# Fitting a helical minibinder to an F5/8 type C domain

The starting design is a 78-residue helical minibinder. Its target is an F5/8 type C domain-containing protein from Plasmodiophoridae, and the sequence here may cover just one domain.

Target sequence: MQSALSAVVRVQVSSVLNRDTASYGKQHLVDRNDQTCWNSDQGLPQSITVTMSRPVDICGVRIVFQGGFVGSRLQAWVKSCGSDTFALEKEFDAEDRNGPQDFLFDVASVERIKIVFTQSSDFFGRITIYHLDILTSTPPTEPA

Starting design: QEEKLEKEAEEAFKDLSKEFEELQEAFKKNPSDDFQKMYKQFEKYFTYYYPELKNDKEKINFLKIMRLQAQELLELIQ

The predicted pose of the binder on its target:
């Protein structure tokens, strides 16, 4: 599995803690800086929407949460090439811990991904994410 | 530098510990079921997850969020 972050042209989030986008904003999800993060505001659901510059075959997402502020129930919605709407692909439970977690699903020709967090390990519904990656099985230019 | 981050984490921990003492006193005075649940989660995060963090940057981020949560809990009981 490889990162498709090079194909990401837009990231949107549902909220940012205290509206402090400089400190906690969406750019920190994909900046590959483990010292920065997105912090949502309180309340659920929270969401991330990722838009690709071109359709990409997706095999999952990788999320690095802060233990204590984990989106413990999440849905992967995708909008594929030729579709006008998001379709729910899969629901996952996430572990309440630090470190990367992979959420695997297979969808061809994805233009947009929306991750919806419906539960948090935090009582106030806050979610902290240090890194979001989009996982692709790079199609070989030739068979193995 | 690592020394600057360590000092920042120690200062943030000191600040949160002061707020945690306020929450402990509030918990003794306010036995409502909702506050007890929120306090117990806060206590678990501060005493259990914080010591498991591996580096000062993670500690600083965790403590910043925990301080916001502590302040919100204190406002709920006022």
């Amino acid at each position: 599995m490889q990162s498709a972050l090079s194909a990401v042209v837009r990231v949107q989030v549902s909220s940012v803690l205290n509206r402090d986008t400089a400190s906690y904003g969406k750019q920190h999800l994909v900046d590959r800086n483990d010292q920065t993060c997105w912090n949502s505001d309180q309340g659920l659901p929270q969401s991330i929407t990722v838009t690709m510059s071109r359709p990409v075959d997706i095999c999952g997402v990788r999320i690095v949460f802060q233990g204590g502020f984990v989106g413990s129930r999440l849905q992967a919605w995708v909008k594929s090439c030729g579709s006008d709407t998001f379709a729910l692909e899969k629901e996952f439970d996430a572990e309440d811990r630090n470190g990367p977690q992979d959420f695997l699903f297979d969808v061809a020709s994805v233009e947009r991904i929306k991750i919806v967090f419906t539960q948090s390990s935090d009582f106030f519904g806050r979610i902290t994410i240090y890194h979001l990656d989009i996982l692709t099985s790079t199609p070989p230019t030739e068979p193995a | 530098q690592e020394e600057k981050l360590e000092k920042e984490a120690e200062e943030a921990f000191k600040d949160l510990s002061k707020e945690f003492e306020e929450l402990q006193e509030a918990f003794k005075k306010n036995p409502s079921d909702d506050f007890q649940k929120m306090y117990k989660q806060f206590e678990k995060y501060f005493t259990y997850y914080y010591p498991e963090l591996k580096n000062d940057k993670e500690k600083i981020n965790f403590l910043k969020i925990m301080r916001l949560q502590a302040q919100e809990l204190l406002e709920l009981i006022q």

The binder rests its second and third helices on a surface made mostly of loops. Helix 2 lies against the target's Gly68, Asp96 and the stretch from Ser121 to Phe123. Helix 3 runs from the target's Gln35, across Gln66 and Phe69, to Leu17, Phe124 and Arg126. All structures here are computer models, and the binding outcomes are predicted from them rather than measured.

Each candidate carries one edit to the running best, initially the starting design, and is compared with it.

## Along helix 3

The first candidate, E72D, shortens the binder's Glu72, which forms a salt bridge with the target's Arg126. Against the target, this variant is predicted to perform on par with the running best, and the edit is not kept. Asp72 preserves the bridge and touches the target's Phe124, while the binder's Leu73 loses that ring. The trade seems to be an even one.

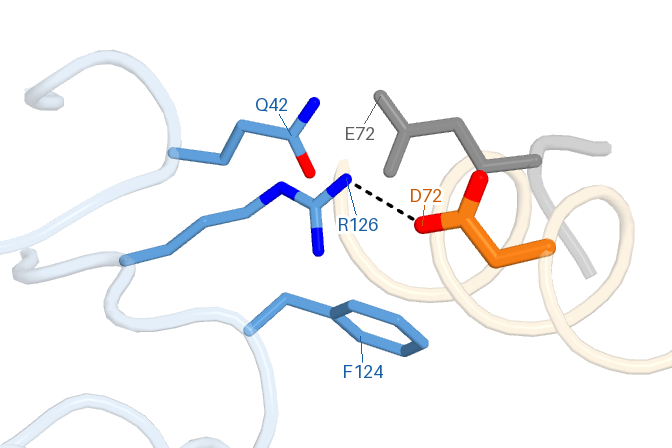
E72D near the target's Gln42, Phe124 and Arg126, with the old side chain gray, the new one orange and target residues blue. Each close-up shows one of several predicted models, with close polar atoms joined by dashes; only those that persist from model to model count as bonds in the text.

L68E puts a charge in place of the binder's Leu68, which rests against the target's Leu17. With this edit, the binder appears in the model to bind less tightly. No reliable docking arrangement emerges, so there are no new contacts to read. A carboxylate is probably a poor partner for leucine, which cannot replace the water it sheds.

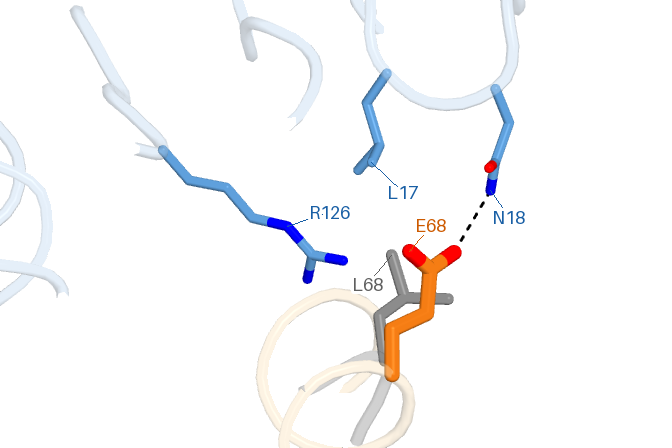
L68E beside the target's Leu17, Asn18 and Arg126.

F62Q replaces the binder's Phe62, whose ring lies on the target's Gln66 and Phe69. If tested, it is expected to come out behind the running best. Its placement on the target is also uncertain. Glutamine, polar and flexible, likely cannot reproduce the fit of a flat, nonpolar ring.

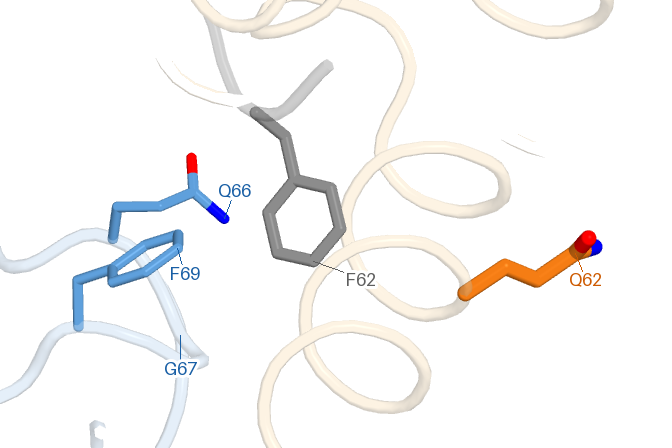
F62Q overlaid on the earlier design's pose, with the target's Gln66, Gly67 and Phe69.

E58Q neutralizes the binder's Glu58, which only grazes the target's Gln66 and Tyr130. Predicted affinity is far higher, and this candidate becomes the running best. Gln58 hydrogen-bonds to the backbone of the target's Asp34 and lies against Tyr130, and the binder's Asn55 also bonds to Asp34. Meanwhile, the binder's Tyr45 loses its bonds to the target's Gly68 and Ser121 backbones. The likely advantage is that an amide can donate a hydrogen bond, whereas glutamate cannot and may be repelled by the nearby aspartate.

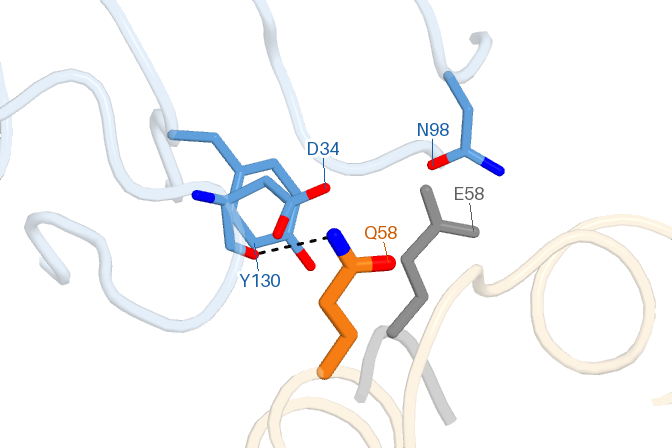
E58Q among the target's Asp34, Asn98 and Tyr130.

## Helix 2 and the flanks of helix 3

With Gln58 in place, Y45L swaps out the binder's Tyr45, which sits on the target's Gly68. The variant is predicted to perform about as well as the running best and is set aside. Leu45 covers the target's Gly68 and Phe69, though the binder's Asn55 loses its bond to the target's Asp34. Nonpolar coverage seems sufficient here, even without a ring or hydroxyl.

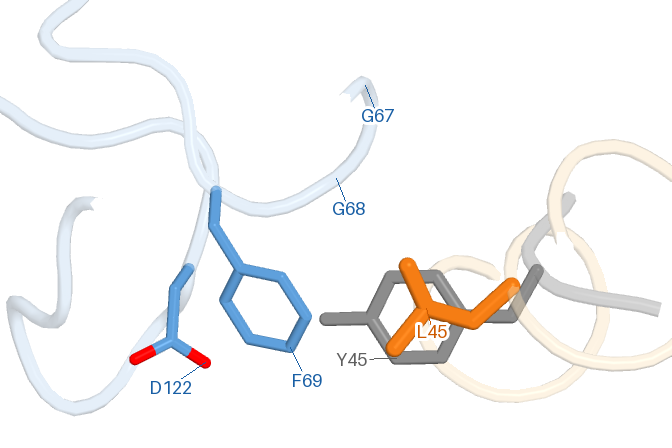
Y45L facing the target's Gly67, Gly68, Phe69 and Asp122.

E52G removes the side chain of the binder's Glu52, a hydrogen-bond partner of the target's Asn98. The modelled binder appears to hold the target less tightly. Gly52 hardly reaches Asn98, and added contacts from the binder's Tyr45 to the target's Gly68 and Phe69 do not compensate. The missing bond need not be the cause, since glycine's flexibility could loosen the end of helix 2.

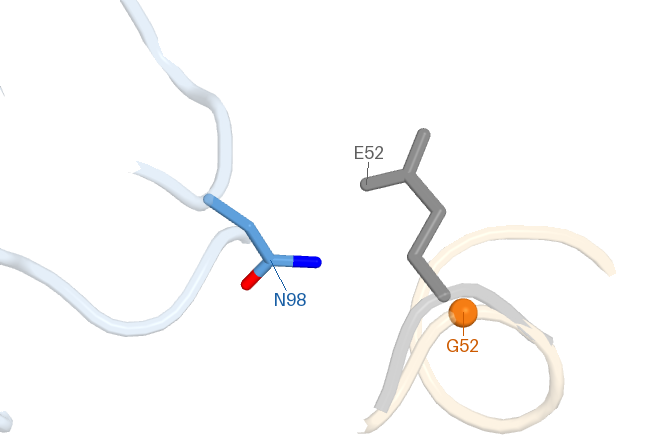
E52G opposite the target's Asn98.

K57L changes the binder's Lys57, which leans on the target's Gln35. In a test, it is predicted to fall behind the running best. Leu57 still touches Gln35, but the binder's Asn55 now rests there too and gives up its bond to the target's Asp34. Lysine's positive charge may suit this polar, acidic loop better than a hydrocarbon does.

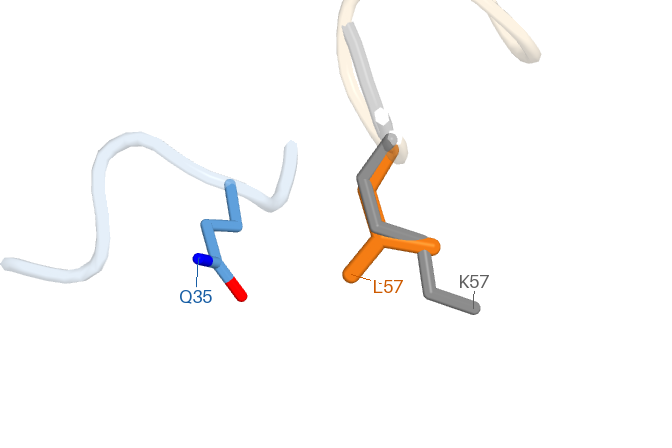
K57L next to the target's Gln35.

L73I moves the branch point of the binder's Leu73, which contacts the target's Phe124. Computed affinity is similar, so the running best stands. Ile73 meets the same ring, suggesting that either hydrophobic shape serves. Elsewhere, the binder's Lys44 pairs with the target's Asp96, and the binder's Tyr45 gains contacts with the target's Gly68 and Phe69, without evident benefit.

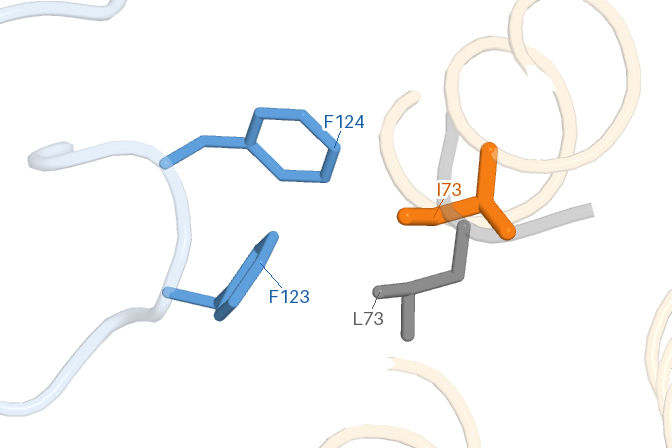
L73I alongside the target's Phe123 and Phe124.

Q69Y enlarges the binder's Gln69, which hydrogen-bonds to the target's Asp122 and touches Phe124. Against the target, this candidate is predicted to perform worse than the running best. Tyr69 spreads over the target's Asp122, Phe123 and Phe124, but the hydrogen bond is gone and the binder's Leu73 loses Phe124. The extra ring surface apparently does not repay those losses.

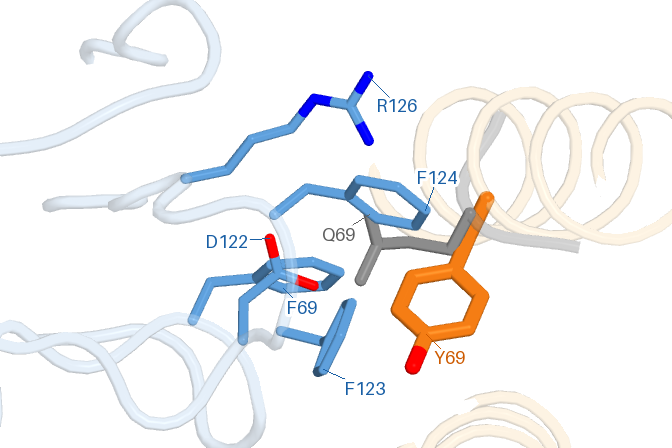
Q69Y amid the target's Phe69, Asp122, Phe123, Phe124 and Arg126.

## The aromatic center and its surroundings

F62W offers a larger ring in place of the binder's Phe62, against the target's Gln66 and Phe69. With it, the binder is predicted to bind far less tightly. The model cannot settle on a trustworthy complex. Taken with F62Q, this suggests a site that needs a nonpolar ring but has no room for tryptophan.

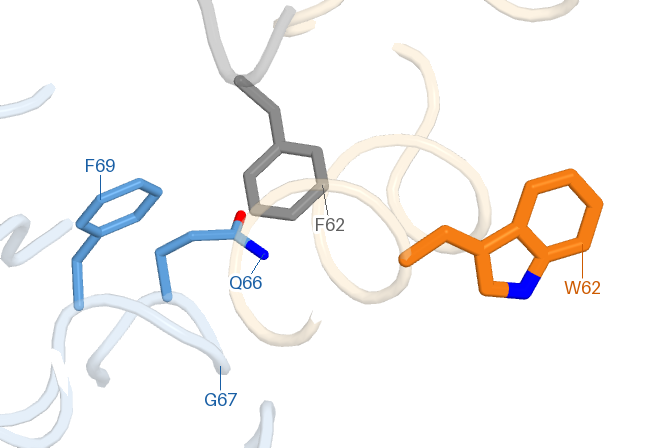
F62W superimposed on the earlier design's pose, with the target's Gln66, Gly67 and Phe69.

Y49F removes the hydroxyl from the binder's Tyr49, which covers the target's Gly67, Gly68 and Asp96 and hydrogen-bonds to Asp96's side chain and backbone. If tested, it is expected to come out ahead, so it joins E58Q in the running best. Phe49 keeps the packing and extends it to the target's Arg97, while the binder's Lys44 forms a salt bridge with Asp96. The hydroxyl's bonds may barely have repaid the cost of leaving water, and removing it may free the aspartate for a charged partner.

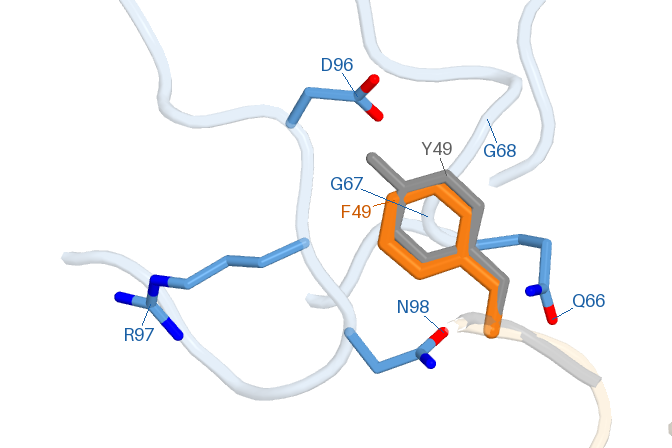
Y49F by the target's Gln66, Gly67, Gly68, Asp96, Arg97 and Asn98.

K57L returns on this new background, where the binder's Lys57 still contacts the target's Gln35. Predicted affinity is lower than that of the running best. As before, the binder's Leu57 and Asn55 both touch Gln35, and Asn55 loses the target's Asp34. Y45L lost that bond without penalty, so lysine's own charge or polarity probably matters too.

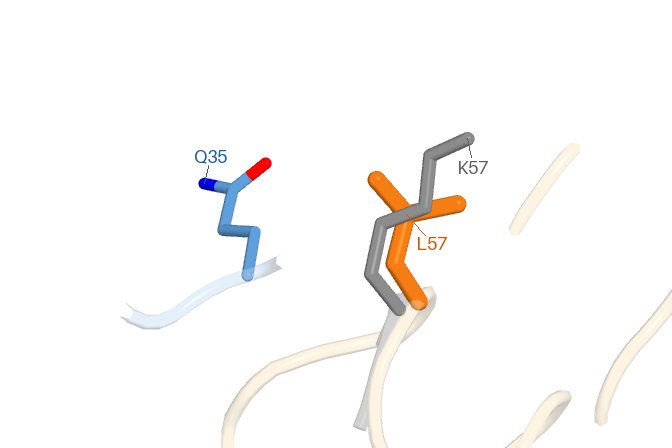
K57L against the target's Gln35.

L68A trims the binder's Leu68, the partner of the target's Leu17, to a methyl side chain. This variant is predicted to perform far worse than the running best. Ala68 only brushes the target's Leu17 and Arg126. Since glutamate also fared poorly, the position seems to need both reach and a hydrophobic surface.

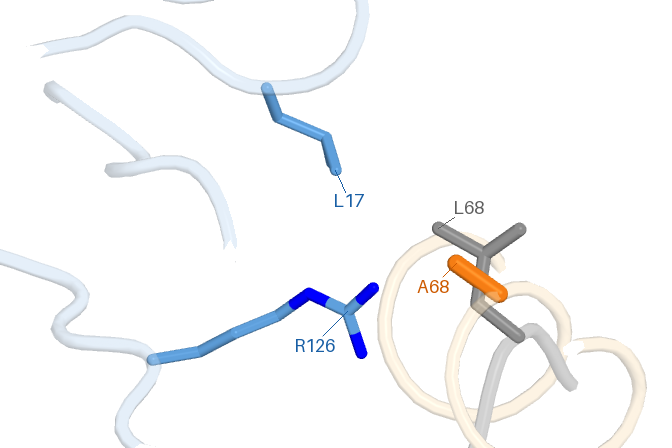
L68A across from the target's Leu17 and Arg126.

Q58E restores the original acid at the binder's Gln58, which bonds to the target's Asp34 backbone and rests on Tyr130. The binder is now predicted to bind far less tightly. Glu58 scarcely meets either residue, and the binder's Asn55 also loses its bond to Asp34. The reversal supports the inference that this spot favors a neutral donor over a negative charge.

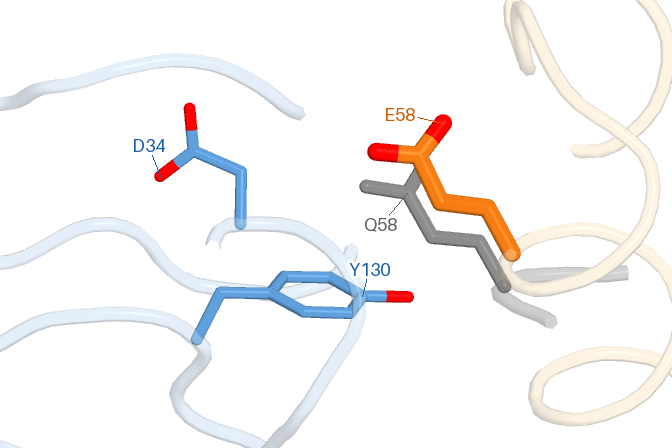
Q58E near the target's Asp34 and Tyr130.

## The connecting loop and the helices beside it

L53W enlarges the binder's Leu53, a loop residue in faint contact with the target's Gln66, Asn98 and Tyr130. In a test, it is expected to land far behind the running best. No dependable bound structure is found. Tryptophan may crowd the interface or distort the loop, so light contact need not mean spare room.

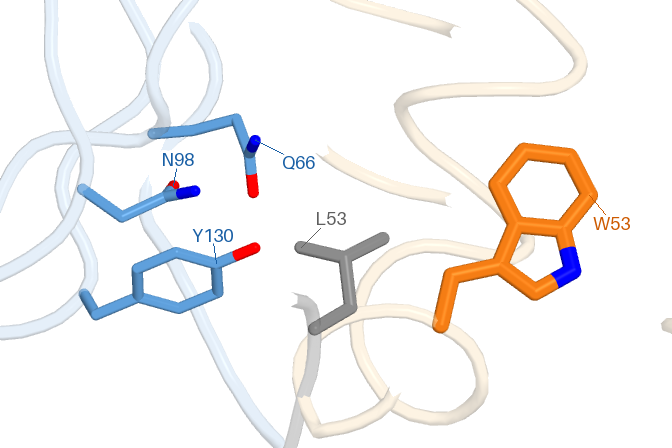
L53W placed on the earlier design's pose, with the target's Gln66, Asn98 and Tyr130.

E52N puts a shorter, neutral side chain in place of the binder's Glu52, which bonds to the target's Asn98. Predicted affinity is about the same, and the edit is not carried forward. Asn52 makes no lasting contact with the target. The bond therefore looks dispensable, which points to backbone flexibility as the likelier problem with glycine.

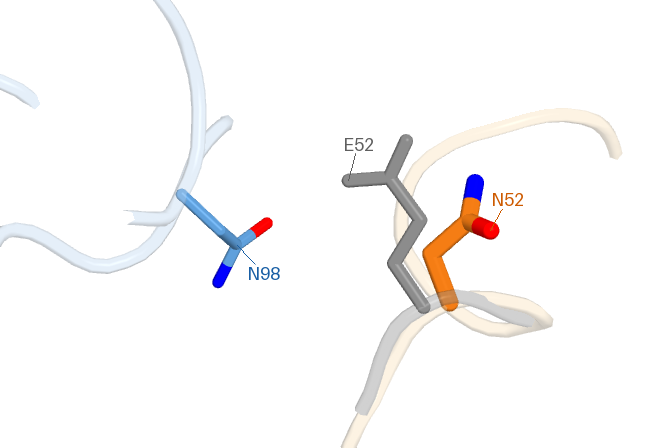
E52N near the target's Asn98.

N61Y replaces the binder's Asn61, which hydrogen-bonds to the target's Asn39. The variant is predicted to perform worse than the running best. Tyr61 reaches the target's Tyr24 and Cys37 but lacks the bond, and the binder's Ile65 takes over from Leu68 in touching the target's Leu17. The bulky ring may nudge helix 3 out of its preferred seat.

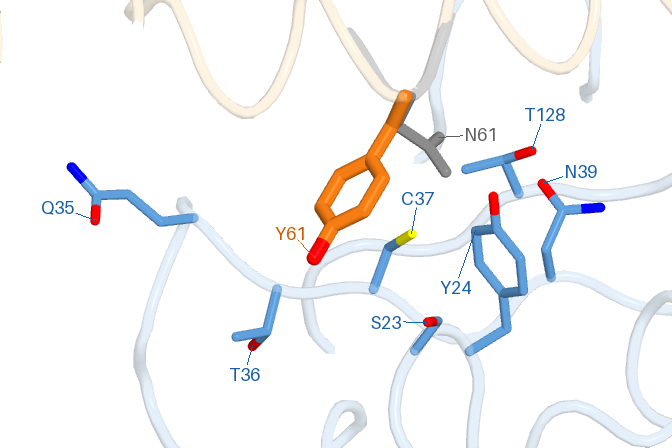
N61Y among the target's Tyr24, Gln35, Cys37, Asn39 and Thr128.

E72D is tried again, now alongside Gln58 and Phe49, where the binder's Glu72 touches the target's Phe124 and pairs with Arg126. With this edit, the binder is predicted to bind far more tightly, and it becomes the running best. Asp72 keeps both interactions. The backbone of the binder's Phe49 gains a hydrogen bond to the target's Asn98, while the binder's Gln69 loses one to Arg126. These contacts do not clearly explain so large a gain. Because the same edit was neutral in the starting design, its value seems to depend on one or both earlier edits.

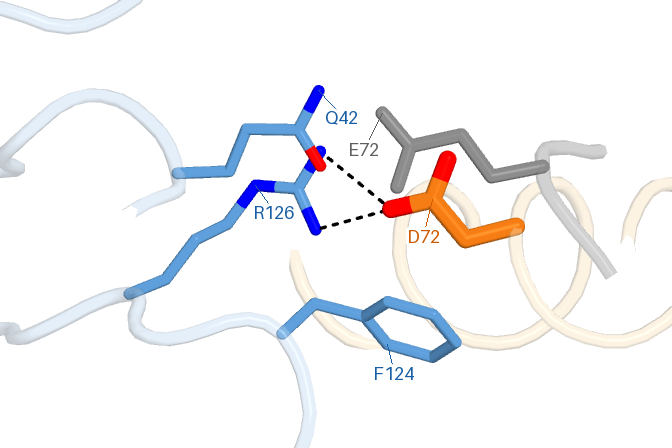
E72D with the target's Gln42, Phe124 and Arg126.

## The whole interface

The best design overall combines E58Q, Y49F and E72D. It is predicted to bind far better than the starting design, and its interface is modelled with confidence.

Final design: QEEKLEKEAEEAFKDLSKEFEELQEAFKKNPSDDFQKMYKQFEKYFTYFYPELKNDKQKINFLKIMRLQAQDLLELIQ

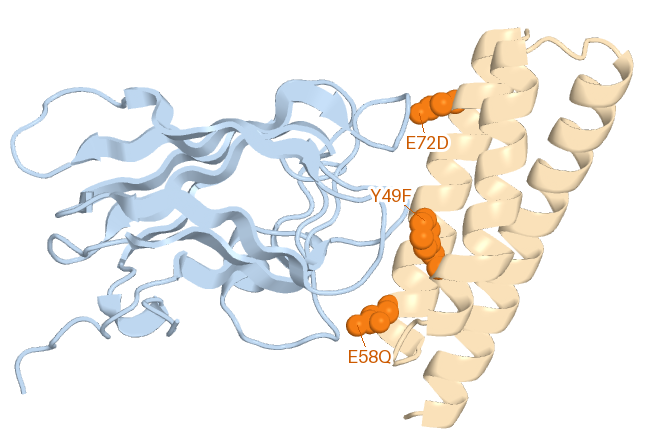
The final complex, with the target pale blue, the binder pale orange and the side chains that differ from the start as orange spheres.

The predictions favor well-fitted hydrophobic residues at the center of the binder's face: Phe62 on the target's Gln66 and Phe69, Leu68 on its Leu17, and Phe49 over its Gly67, Gly68, Asp96 and Arg97. Binder positions 45 and 73 are more forgiving, accepting leucine and isoleucine respectively.

Around that center, the predictions favor matched polar partners. The binder's Gln58 supplies a neutral donor to the target's Asp34 backbone, with the binder's Lys57 beside the target's Gln35. The binder's Asn61 and Gln69 bond to the target's Asn39 and Asp122. The binder's Asp72 pairs with the target's Arg126 and is preferred to glutamate once Gln58 and Phe49 are present.

In the binder, the models argue against acids at 58 and 68, alanine at 68, glycine at 52, leucine at 57 and glutamine at 62. They also disfavor tryptophan at 53 or 62 and tyrosine at 61 or 69, suggesting that this target rewards a close fit more than added bulk.